# Mutating a nanobody against a Lokiarchaeota CopG domain protein

The target was a ribbon-helix-helix CopG domain-containing protein from a Candidatus Lokiarchaeota archaeon.

Target sequence: MNEKQDKQKRKYDYRYIQFTVSPKEKDKIEEYMKKENYKTQSDFIRRLIFEHIRKQENPELFIATDDSNINPIVLERIAKNVRDIQQLLSQREEALEEMKRMITTLHTIAERNALAKERTMITVLLQMHTSLSLKQIQEETNLPEDVVFKVISDMNLFKITAAGRFALR

Starting nanobody, numbered sequentially rather than by an antibody scheme: QVQLQESGGGLVQAGGSLRLSCAASGNTYSLSMMGWYRQAPGKEREFVAAIIRSGNTLYADSVKGRFTISRDNAKNTVYLQMNSLKPEDTAVYYCASLYDPYWGQGTQVTVSS

Structure prediction before any mutation:
Amino acid sequence: MNEKQDKQKRKYDYRYIQFTVSPKEKDKIEEYMKKENYKTQSDFIRRLIFEHIRKQENPELFIATDDSNINPIVLERIAKNVRDIQQLLSQREEALEEMKRMITTLHTIAERNALAKERTMITVLLQMHTSLSLKQIQEETNLPEDVVFKVISDMNLFKITAAGRFALR
Amino acid sequence: QVQLQESGGGLVQAGGSLRLSCAASGNTYSLSMMGWYRQAPGKEREFVAAIIRSGNTLYADSVKGRFTISRDNAKNTVYLQMNSLKPEDTAVYYCASLYDPYWGQGTQVTVSS
Repeated sequence: MNEKQDKQKRKYDYRYIQFTVSPKEKDKIEEYMKKENYKTQSDFIRRLIFEHIRKQENPELFIATDDSNINPIVLERIAKNVRDIQQLLSQREEALEEMKRMITTLHTIAERNALAKERTMITVLLQMHTSLSLKQIQEETNLPEDVVFKVISDMNLFKITAAGRFALR
Repeated sequence: QVQLQESGGGLVQAGGSLRLSCAASGNTYSLSMMGWYRQAPGKEREFVAAIIRSGNTLYADSVKGRFTISRDNAKNTVYLQMNSLKPEDTAVYYCASLYDPYWGQGTQVTVSS
């Protein structure tokens, strides 16, 4: 392992930074290197130096991290993104509900248009007569019961009298 | 000739439920559209619900969502399930053949508060 790292150092363009520490300073460095589970002193020192550099270059990311294991700025970003996604999902749900209402409206219009001739026939008959039984409507129009029932079921246009006959509203 | 016999009426507390039945006999056309009317004391008989042989239904606005009409074509029987009953539902309930109107004798429903 050390021989491979030495050969790799010669192959790649590395730079070295050297500095002197007192024996007590070195003991402290080794103590905290073990405490934070670093394998080499180079990795420990490099992490500390670049942590400081990143703080200088991106101070927003580190403003509230004095004694936290988790960066509060990153947590705030995640929370904002979750809220934004939740808002987009809510907007999609509202759009889907509007589409469902539009489809229901279109089906209602299509049913009314599909029976427009039959509705006119029955309306004219009921204008000519005060009221008619279902039997009389079928005899005069020659329409199937299901068709007549669908037309007269529109209680905004038709009514069923106390005598069990059908009339215009 | 059409014959209609209602049953299932009675006394019930407000908010309660009751199921009316109508046993019918007649030809296929006379029984094609069946329904229920009701008449409260001093009032005109009014439409409640209707059902055709295919199962499509129609309800008066005053009973929508509370009453359910159904039929058993094999037994020639029509049912009215009445839920969430109100004192205003107190009336004589008539089974009706609505193809060419015929009426049963009626069954009393009384809803006490």

Every structure here was computed, and every verdict on binding came from those models rather than from an experiment.

## CDR2 and CDR1 around the target's Phe149

Round 1 tried N56V/L58T in the binder's CDR2. Asn56 had rested on the target's Phe149, and Leu58 on its Phe149, Ser153 and Met155. The variant's predicted affinity was lower than that of the starting design, which remained the baseline. It had no reliable modelled placement. Shortening leucine to a more polar threonine may have uncovered a hydrophobic patch, though either mutation could have been responsible.

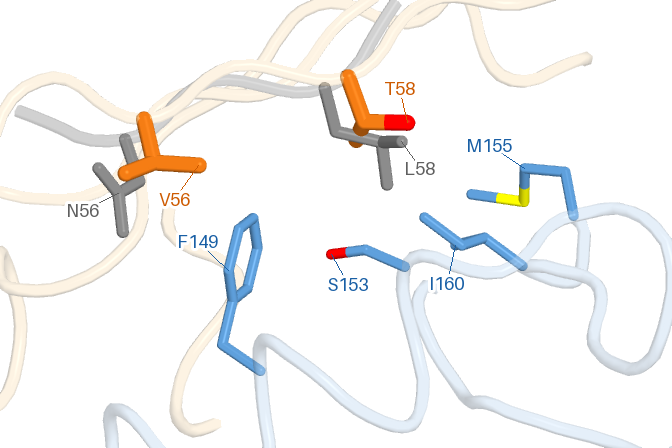
N56V/L58T near the target's Phe149, Ser153 and Met155, with old side chains in gray, new ones in orange and target residues in blue. In every panel, a dashed line is a polar contact in that particular model; some don't hold up in repeat predictions, and the text doesn't count them.

Round 2 made S32K/M33L in CDR1. Ser32 had only grazed the target's Glu145, while Met33 lay against the target's Leu134, Phe149 and Phe166. The pair was predicted to improve binding, and it became the baseline. Lys32 formed a salt bridge with Glu145, and Leu33 kept methionine's hydrophobic partners, although the binder's Tyr99 lost a backbone hydrogen bond to Leu134. The new charge pair was a plausible reason, but neither mutation was tested alone.

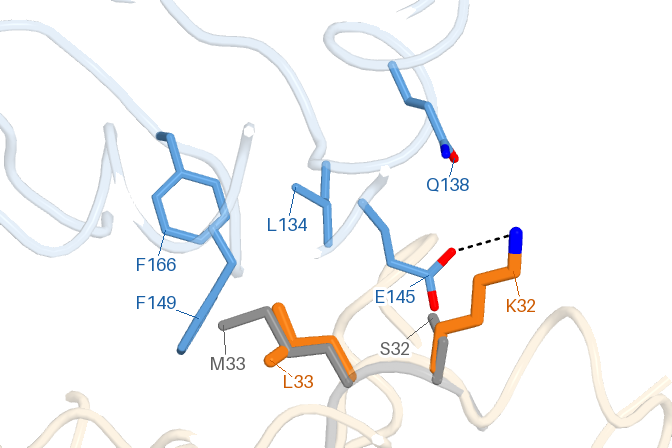
S32K/M33L beside the target's Leu134, Glu145, Phe149 and Phe166.

Round 3 introduced K32R/S54L. Lys32 had been paired with the target's Glu145, and Ser54 in CDR2 had hydrogen-bonded to the target's Asp146. In the prediction, this variant bound more weakly than the baseline. Arg32 kept the salt bridge and added a hydrogen bond to the target's Gln138, but Leu54 only brushed Asp146. Replacing a hydroxyl with a hydrocarbon beside a carboxylate may have cost more than arginine offered.

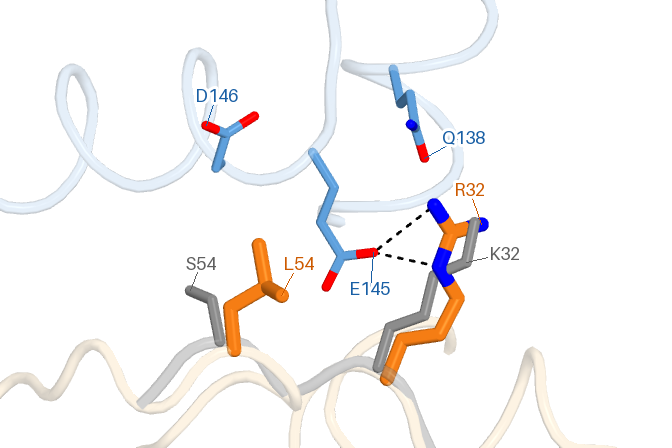
K32R/S54L with the target's Gln138, Glu145 and Asp146.

Round 4 brought I52V/N56R to CDR2. Ile52 had spanned the target's Glu145 and Phe149, and Asn56 had leaned on Phe149. The model marked this as a far looser binder than the baseline. Val52 no longer reached Glu145, Arg56 sat close to the target's Lys150, and the binder's Ser54 lost its hydrogen bond. Reduced packing and repulsion between positive charges may both have contributed.

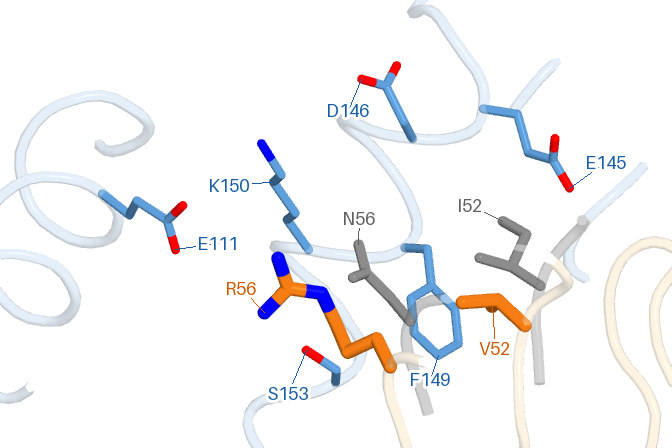
I52V/N56R among the target's Glu145, Asp146, Phe149 and Lys150.

Round 5 combined I52V/L58V. In the baseline, Ile52 touched the target's Glu145 and Phe149, and Leu58 its Ser153 and Met155. Computed affinity came out much lower. Val52 again fell short of Glu145, while Val58 kept leucine's partners and also touched Phe149. Two large setbacks sharing I52V suggested that isoleucine's extra carbon mattered, without proving it.

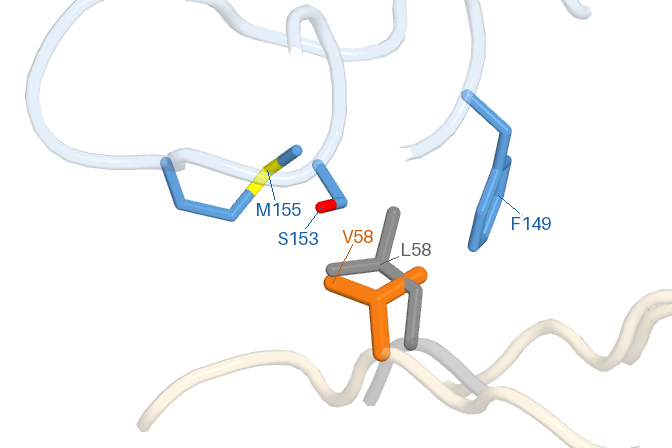
L58V beside the target's Phe149, Ser153 and Met155.

## CDR3 and the hydrophobic patch beside it

Round 6 tested L33Y/D100E. Leu33 had nestled among the target's Leu134, Phe149 and Phe166, and Asp100 in CDR3 had formed a salt bridge with the target's Lys135. These mutations were predicted to impair binding severely. The complex could not be modelled with confidence. Tyrosine may have been too bulky for the patch, or the longer glutamate may have misplaced its charge.

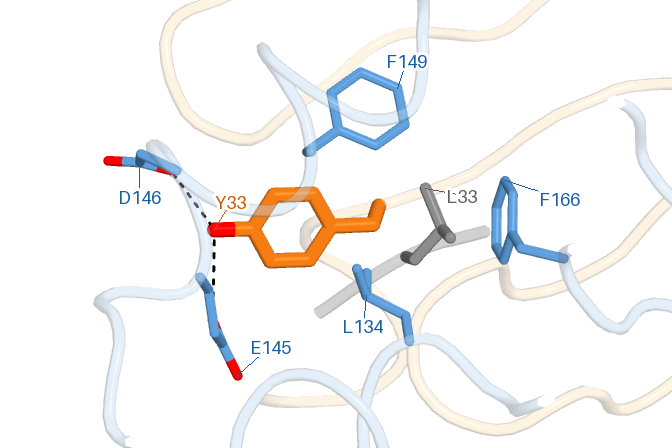
L33Y near the target's Leu134, Phe149 and Phe166.

Round 7 changed CDR3 with Y99H/P101Q. Tyr99 had lain along the target's Leu134 and Lys135, hydrogen-bonding to the Lys135 backbone and to Gln138. Pro101 had rested on the target's Gly164. Against the baseline, the variant was expected to bind far more weakly. No trustworthy arrangement emerged, perhaps because histidine offered a smaller ring and the loop lost proline's stiffness.

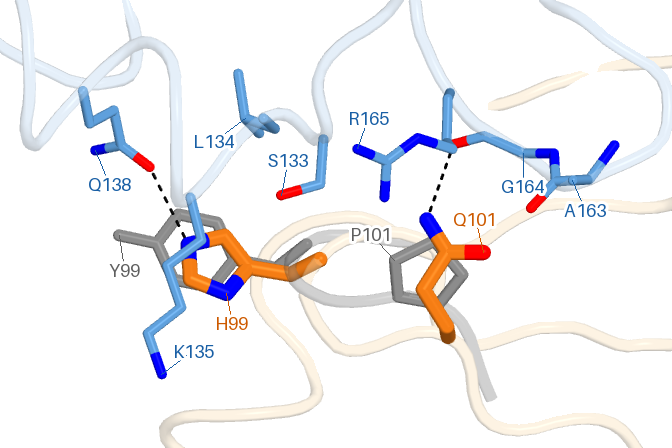
Y99H/P101Q with the target's Leu134, Lys135, Gln138 and Gly164.

Round 8 put I52R/N56W into CDR2. Both original residues had touched the target's Phe149, and Ile52 had also met its Glu145. The prediction was for much looser binding. Arg52 formed a salt bridge with Glu145, and Trp56 lay on Phe149. However, the binder's Lys32 lost its own bridge to Glu145, and its Leu33 lost the target's Leu134 and Phe166. The larger side chains seemed to gain their contacts at CDR1's expense.

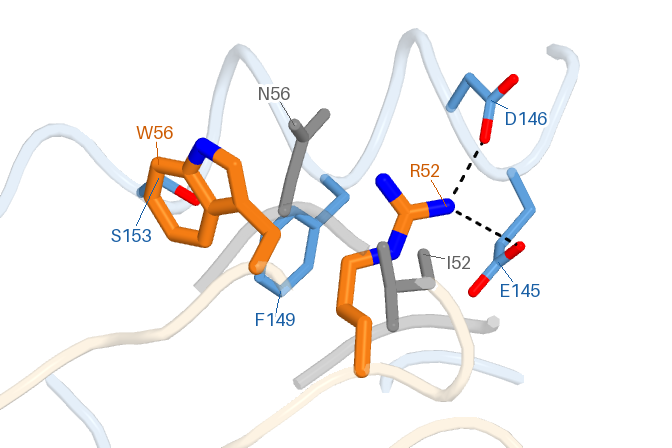
I52R/N56W beside the target's Glu145, Asp146 and Phe149.

Round 9 tried L33V/Y99D. Both original residues had touched the target's Leu134, with Leu33 also meeting its Phe149 and Phe166, and Tyr99 its Lys135 and Gln138. Predicted affinity fell far below the baseline's, and the binder's position was left uncertain. Both side chains shrank, and aspartate put a charge near a hydrophobic surface, which the neighbouring Lys135 may not have offset.

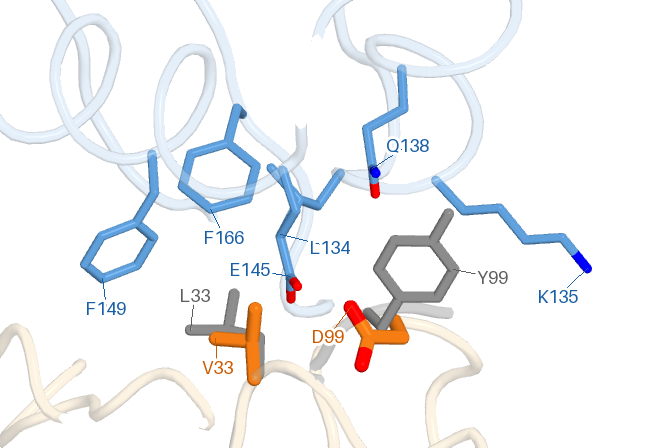
L33V/Y99D with the target's Leu134, Lys135, Gln138, Phe149 and Phe166.

## The target's Glu145 and Lys135

Round 10 made K32G/N56S. Lys32 had supplied the salt bridge to the target's Glu145, and Asn56 had touched the target's Phe149. The pair was computed to impair binding. Ser56 still reached Phe149, but Gly32 hardly met Glu145, and the binder's Ile52 shifted its contact from Glu145 to Asp146. The missing charge pair was the likeliest explanation.

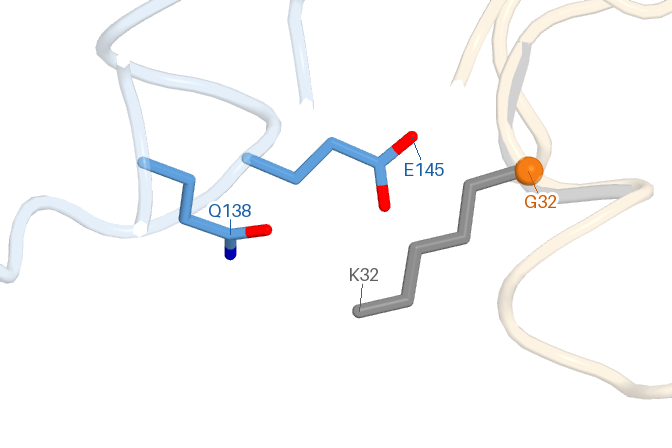
K32G near the target's Gln138 and Glu145.

Round 11 paired K32R/L98V. Lys32 had engaged the target's Glu145, while Leu98 in CDR3 had only skimmed the target's Leu134, Ile160 and Gly164. The variant was predicted to bind far more weakly than the baseline, and it found no dependable position. Arg32 had been accommodated in round 3, so suspicion fell on Val98. Leucine's faint contacts did not explain so large a drop, though it may have supported the loop's shape.

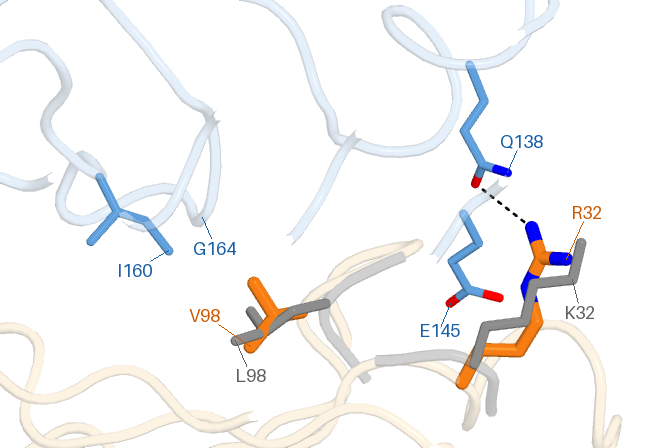
K32R/L98V with the target's Gln138, Glu145, Ile160 and Gly164.

Round 12 introduced D100Y/P101T. Asp100 had paired with the target's Lys135, and Pro101 had sat against the target's Gly164. The model pointed to a much looser binder and gave no convincing complex. Tyrosine could not form a salt bridge and threonine lacked proline's backbone constraint, so either could have unsettled CDR3.

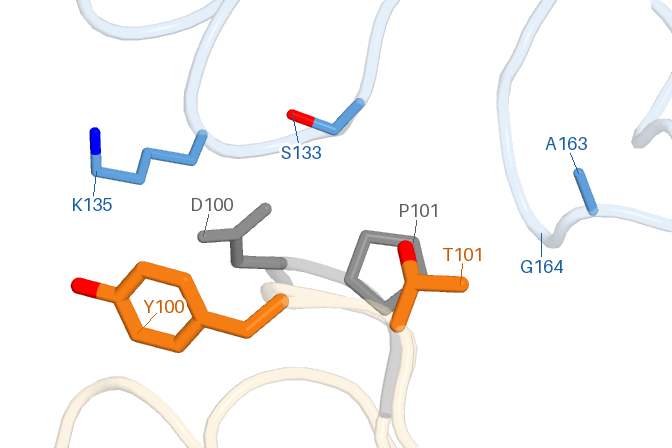
D100Y/P101T near the target's Lys135, Ala163 and Gly164.

Round 13 tested N56D/Y99S. Asn56 had touched the target's Phe149, and Tyr99 the target's Leu134, Lys135 and Gln138. Expected affinity was far lower than the baseline's. Asp56 stayed on Phe149, but Ser99 kept only the backbone hydrogen bond to Lys135. The binder's Lys32 also lost its salt bridge, and its Ser54 its hydrogen bond. The tyrosine ring may therefore have helped seat the other loops as well.

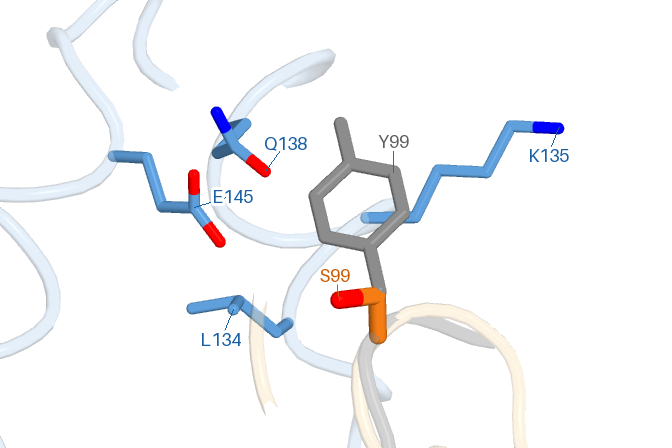
Y99S beside the target's Leu134, Lys135, Gln138 and Glu145.

## The CDR1 rim and the central contacts

Round 14 brought Y29F/L33V to CDR1. Tyr29 had brushed the target's Lys135 and Glu139, and Leu33 had contacted the target's Leu134, Phe149 and Phe166. The mutations were predicted to weaken binding greatly. Phe29 made no consistent contact, and Val33 no longer reached Phe166. Valine was probably too short to fill the patch, although Y29F could have played a part.

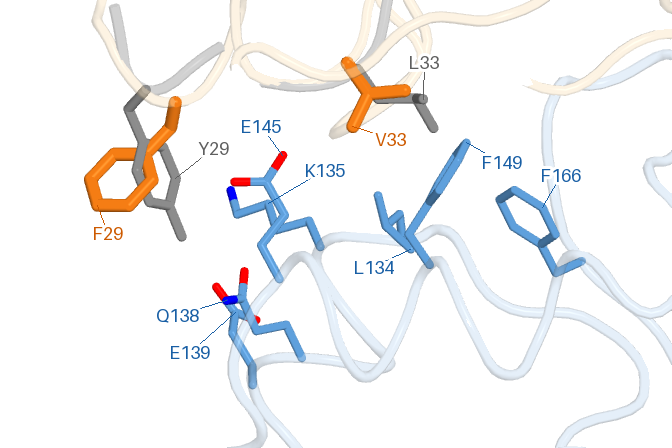
Y29F/L33V with the target's Leu134, Lys135, Glu139, Phe149 and Phe166.

Round 15 combined Y29F/Y99R. Tyr29 had lightly touched the target's Lys135 and Glu139, while Tyr99 had lain against its Leu134 and Lys135 and bonded to its Gln138. Compared with the baseline, modelled binding was far weaker, with no reliable placement. Arginine removed the aromatic ring and may have brought a positive charge too near Lys135.

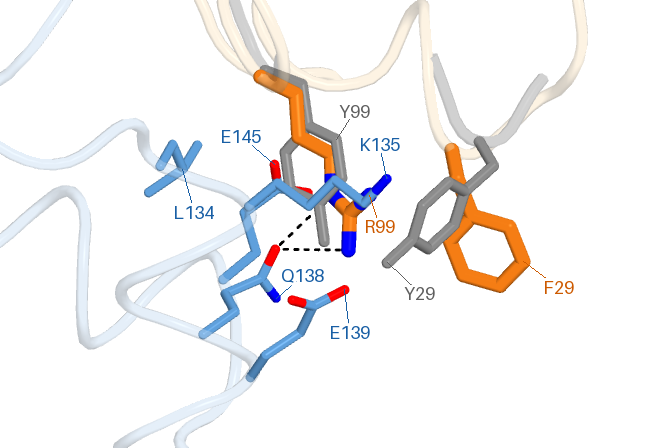
Y29F/Y99R near the target's Leu134, Lys135, Gln138 and Glu139.

Round 16 tried I52G/P101Q. Ile52 had covered the target's Glu145 and Phe149, and Pro101 the target's Gly164. The computed result was a much looser binder whose position could not be pinned down. Glycine removed a whole packing side chain, and both mutations probably made their loops more flexible.

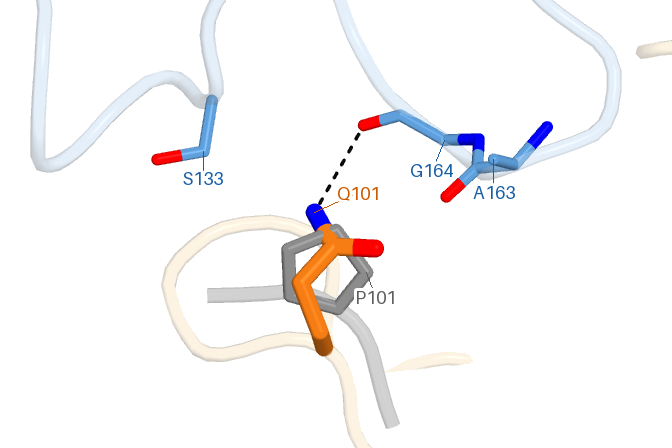
P101Q beside the target's Ser133, Ala163 and Gly164.

Round 17 made L33M/L58N. Leu33 had sat among the target's Leu134, Phe149 and Phe166, and Leu58 against its Ser153 and Met155. Predicted affinity was far below the baseline's, and the model did not settle on a complex. Met33 had fitted in the starting design, which suggested that the polar Asn58 was the greater problem.

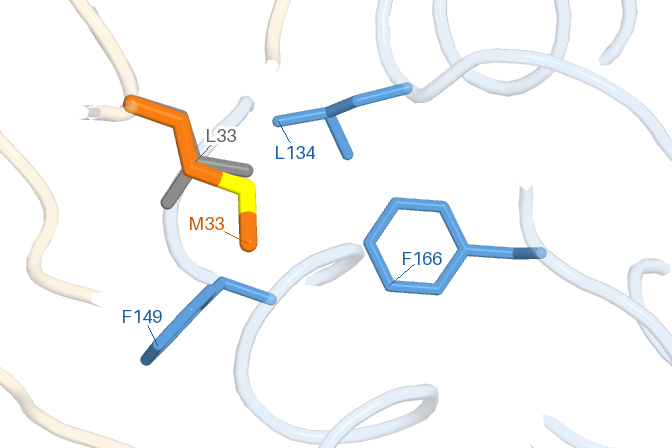
L33M with the target's Leu134, Phe149 and Phe166.

Round 18 introduced Y29N/N56E. Tyr29 had grazed the target's Lys135 and Glu139, and Asn56 had rested on the target's Phe149. The pair was predicted to improve binding, and it became the baseline. Asn29 made no lasting contact, and Glu56 stayed on Phe149. The binder's Lys32 gained a hydrogen bond to the target's Gln138, while Tyr99 lost its own bond there and regained the backbone bond to Leu134. Glu56 may have benefited from the target's nearby Lys150, but no salt bridge appeared, so the contacts did not clearly explain the gain.

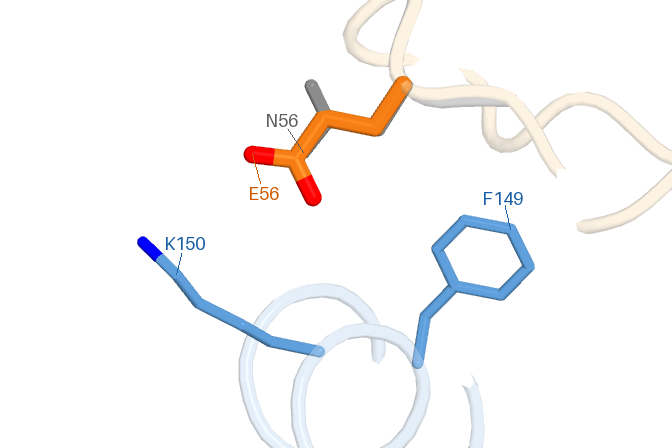
N56E near the target's Phe149 and Lys150.

## What the target wants from a binder

The best design carried Y29N/S32K/M33L/N56E. It was predicted to bind far better than the starting nanobody, with moderate confidence in the modelled interface.

Final sequence: QVQLQESGGGLVQAGGSLRLSCAASGNTNSLKLMGWYRQAPGKEREFVAAIIRSGETLYADSVKGRFTISRDNAKNTVYLQMNSLKPEDTAVYYCASLYDPYWGQGTQVTVSS

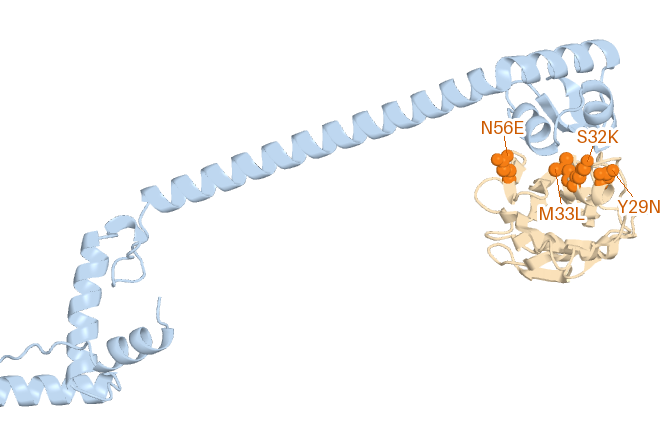
The whole final complex, with the target in pale blue, the binder in pale orange and the side chains that differ from the start as orange spheres.

Because mutations came in pairs, preferences at single positions remained inferences. The predictions favored a hydrophobic centre built from medium-sized side chains. The binder's Leu33 covered the target's Leu134, Phe149 and Phe166, while its Ile52 and Leu58 extended that cover across Phe149 towards Met155. Variants that shortened these residues, enlarged them or made them polar all fared worse.

Around that centre, the models favored complementary polar groups: the binder's Lys32 for the target's Glu145, Ser54 for Asp146, and Asp100 for Lys135. In CDR3 they favored keeping Leu98, the aromatic Tyr99 and the rigid Pro101. The framework's Tyr37, Glu44, Phe47 and Trp103 met the target from Ile160 to Gly164 and were never varied. Positions 29 and 56 of the binder had room for change, with asparagine and glutamate the favored combination.

The predictions argued against a positive charge beside the target's Lys150 or Lys135, a hydrocarbon in place of the hydroxyl facing Asp146, and bulky CDR2 residues that displaced the contacts of CDR1.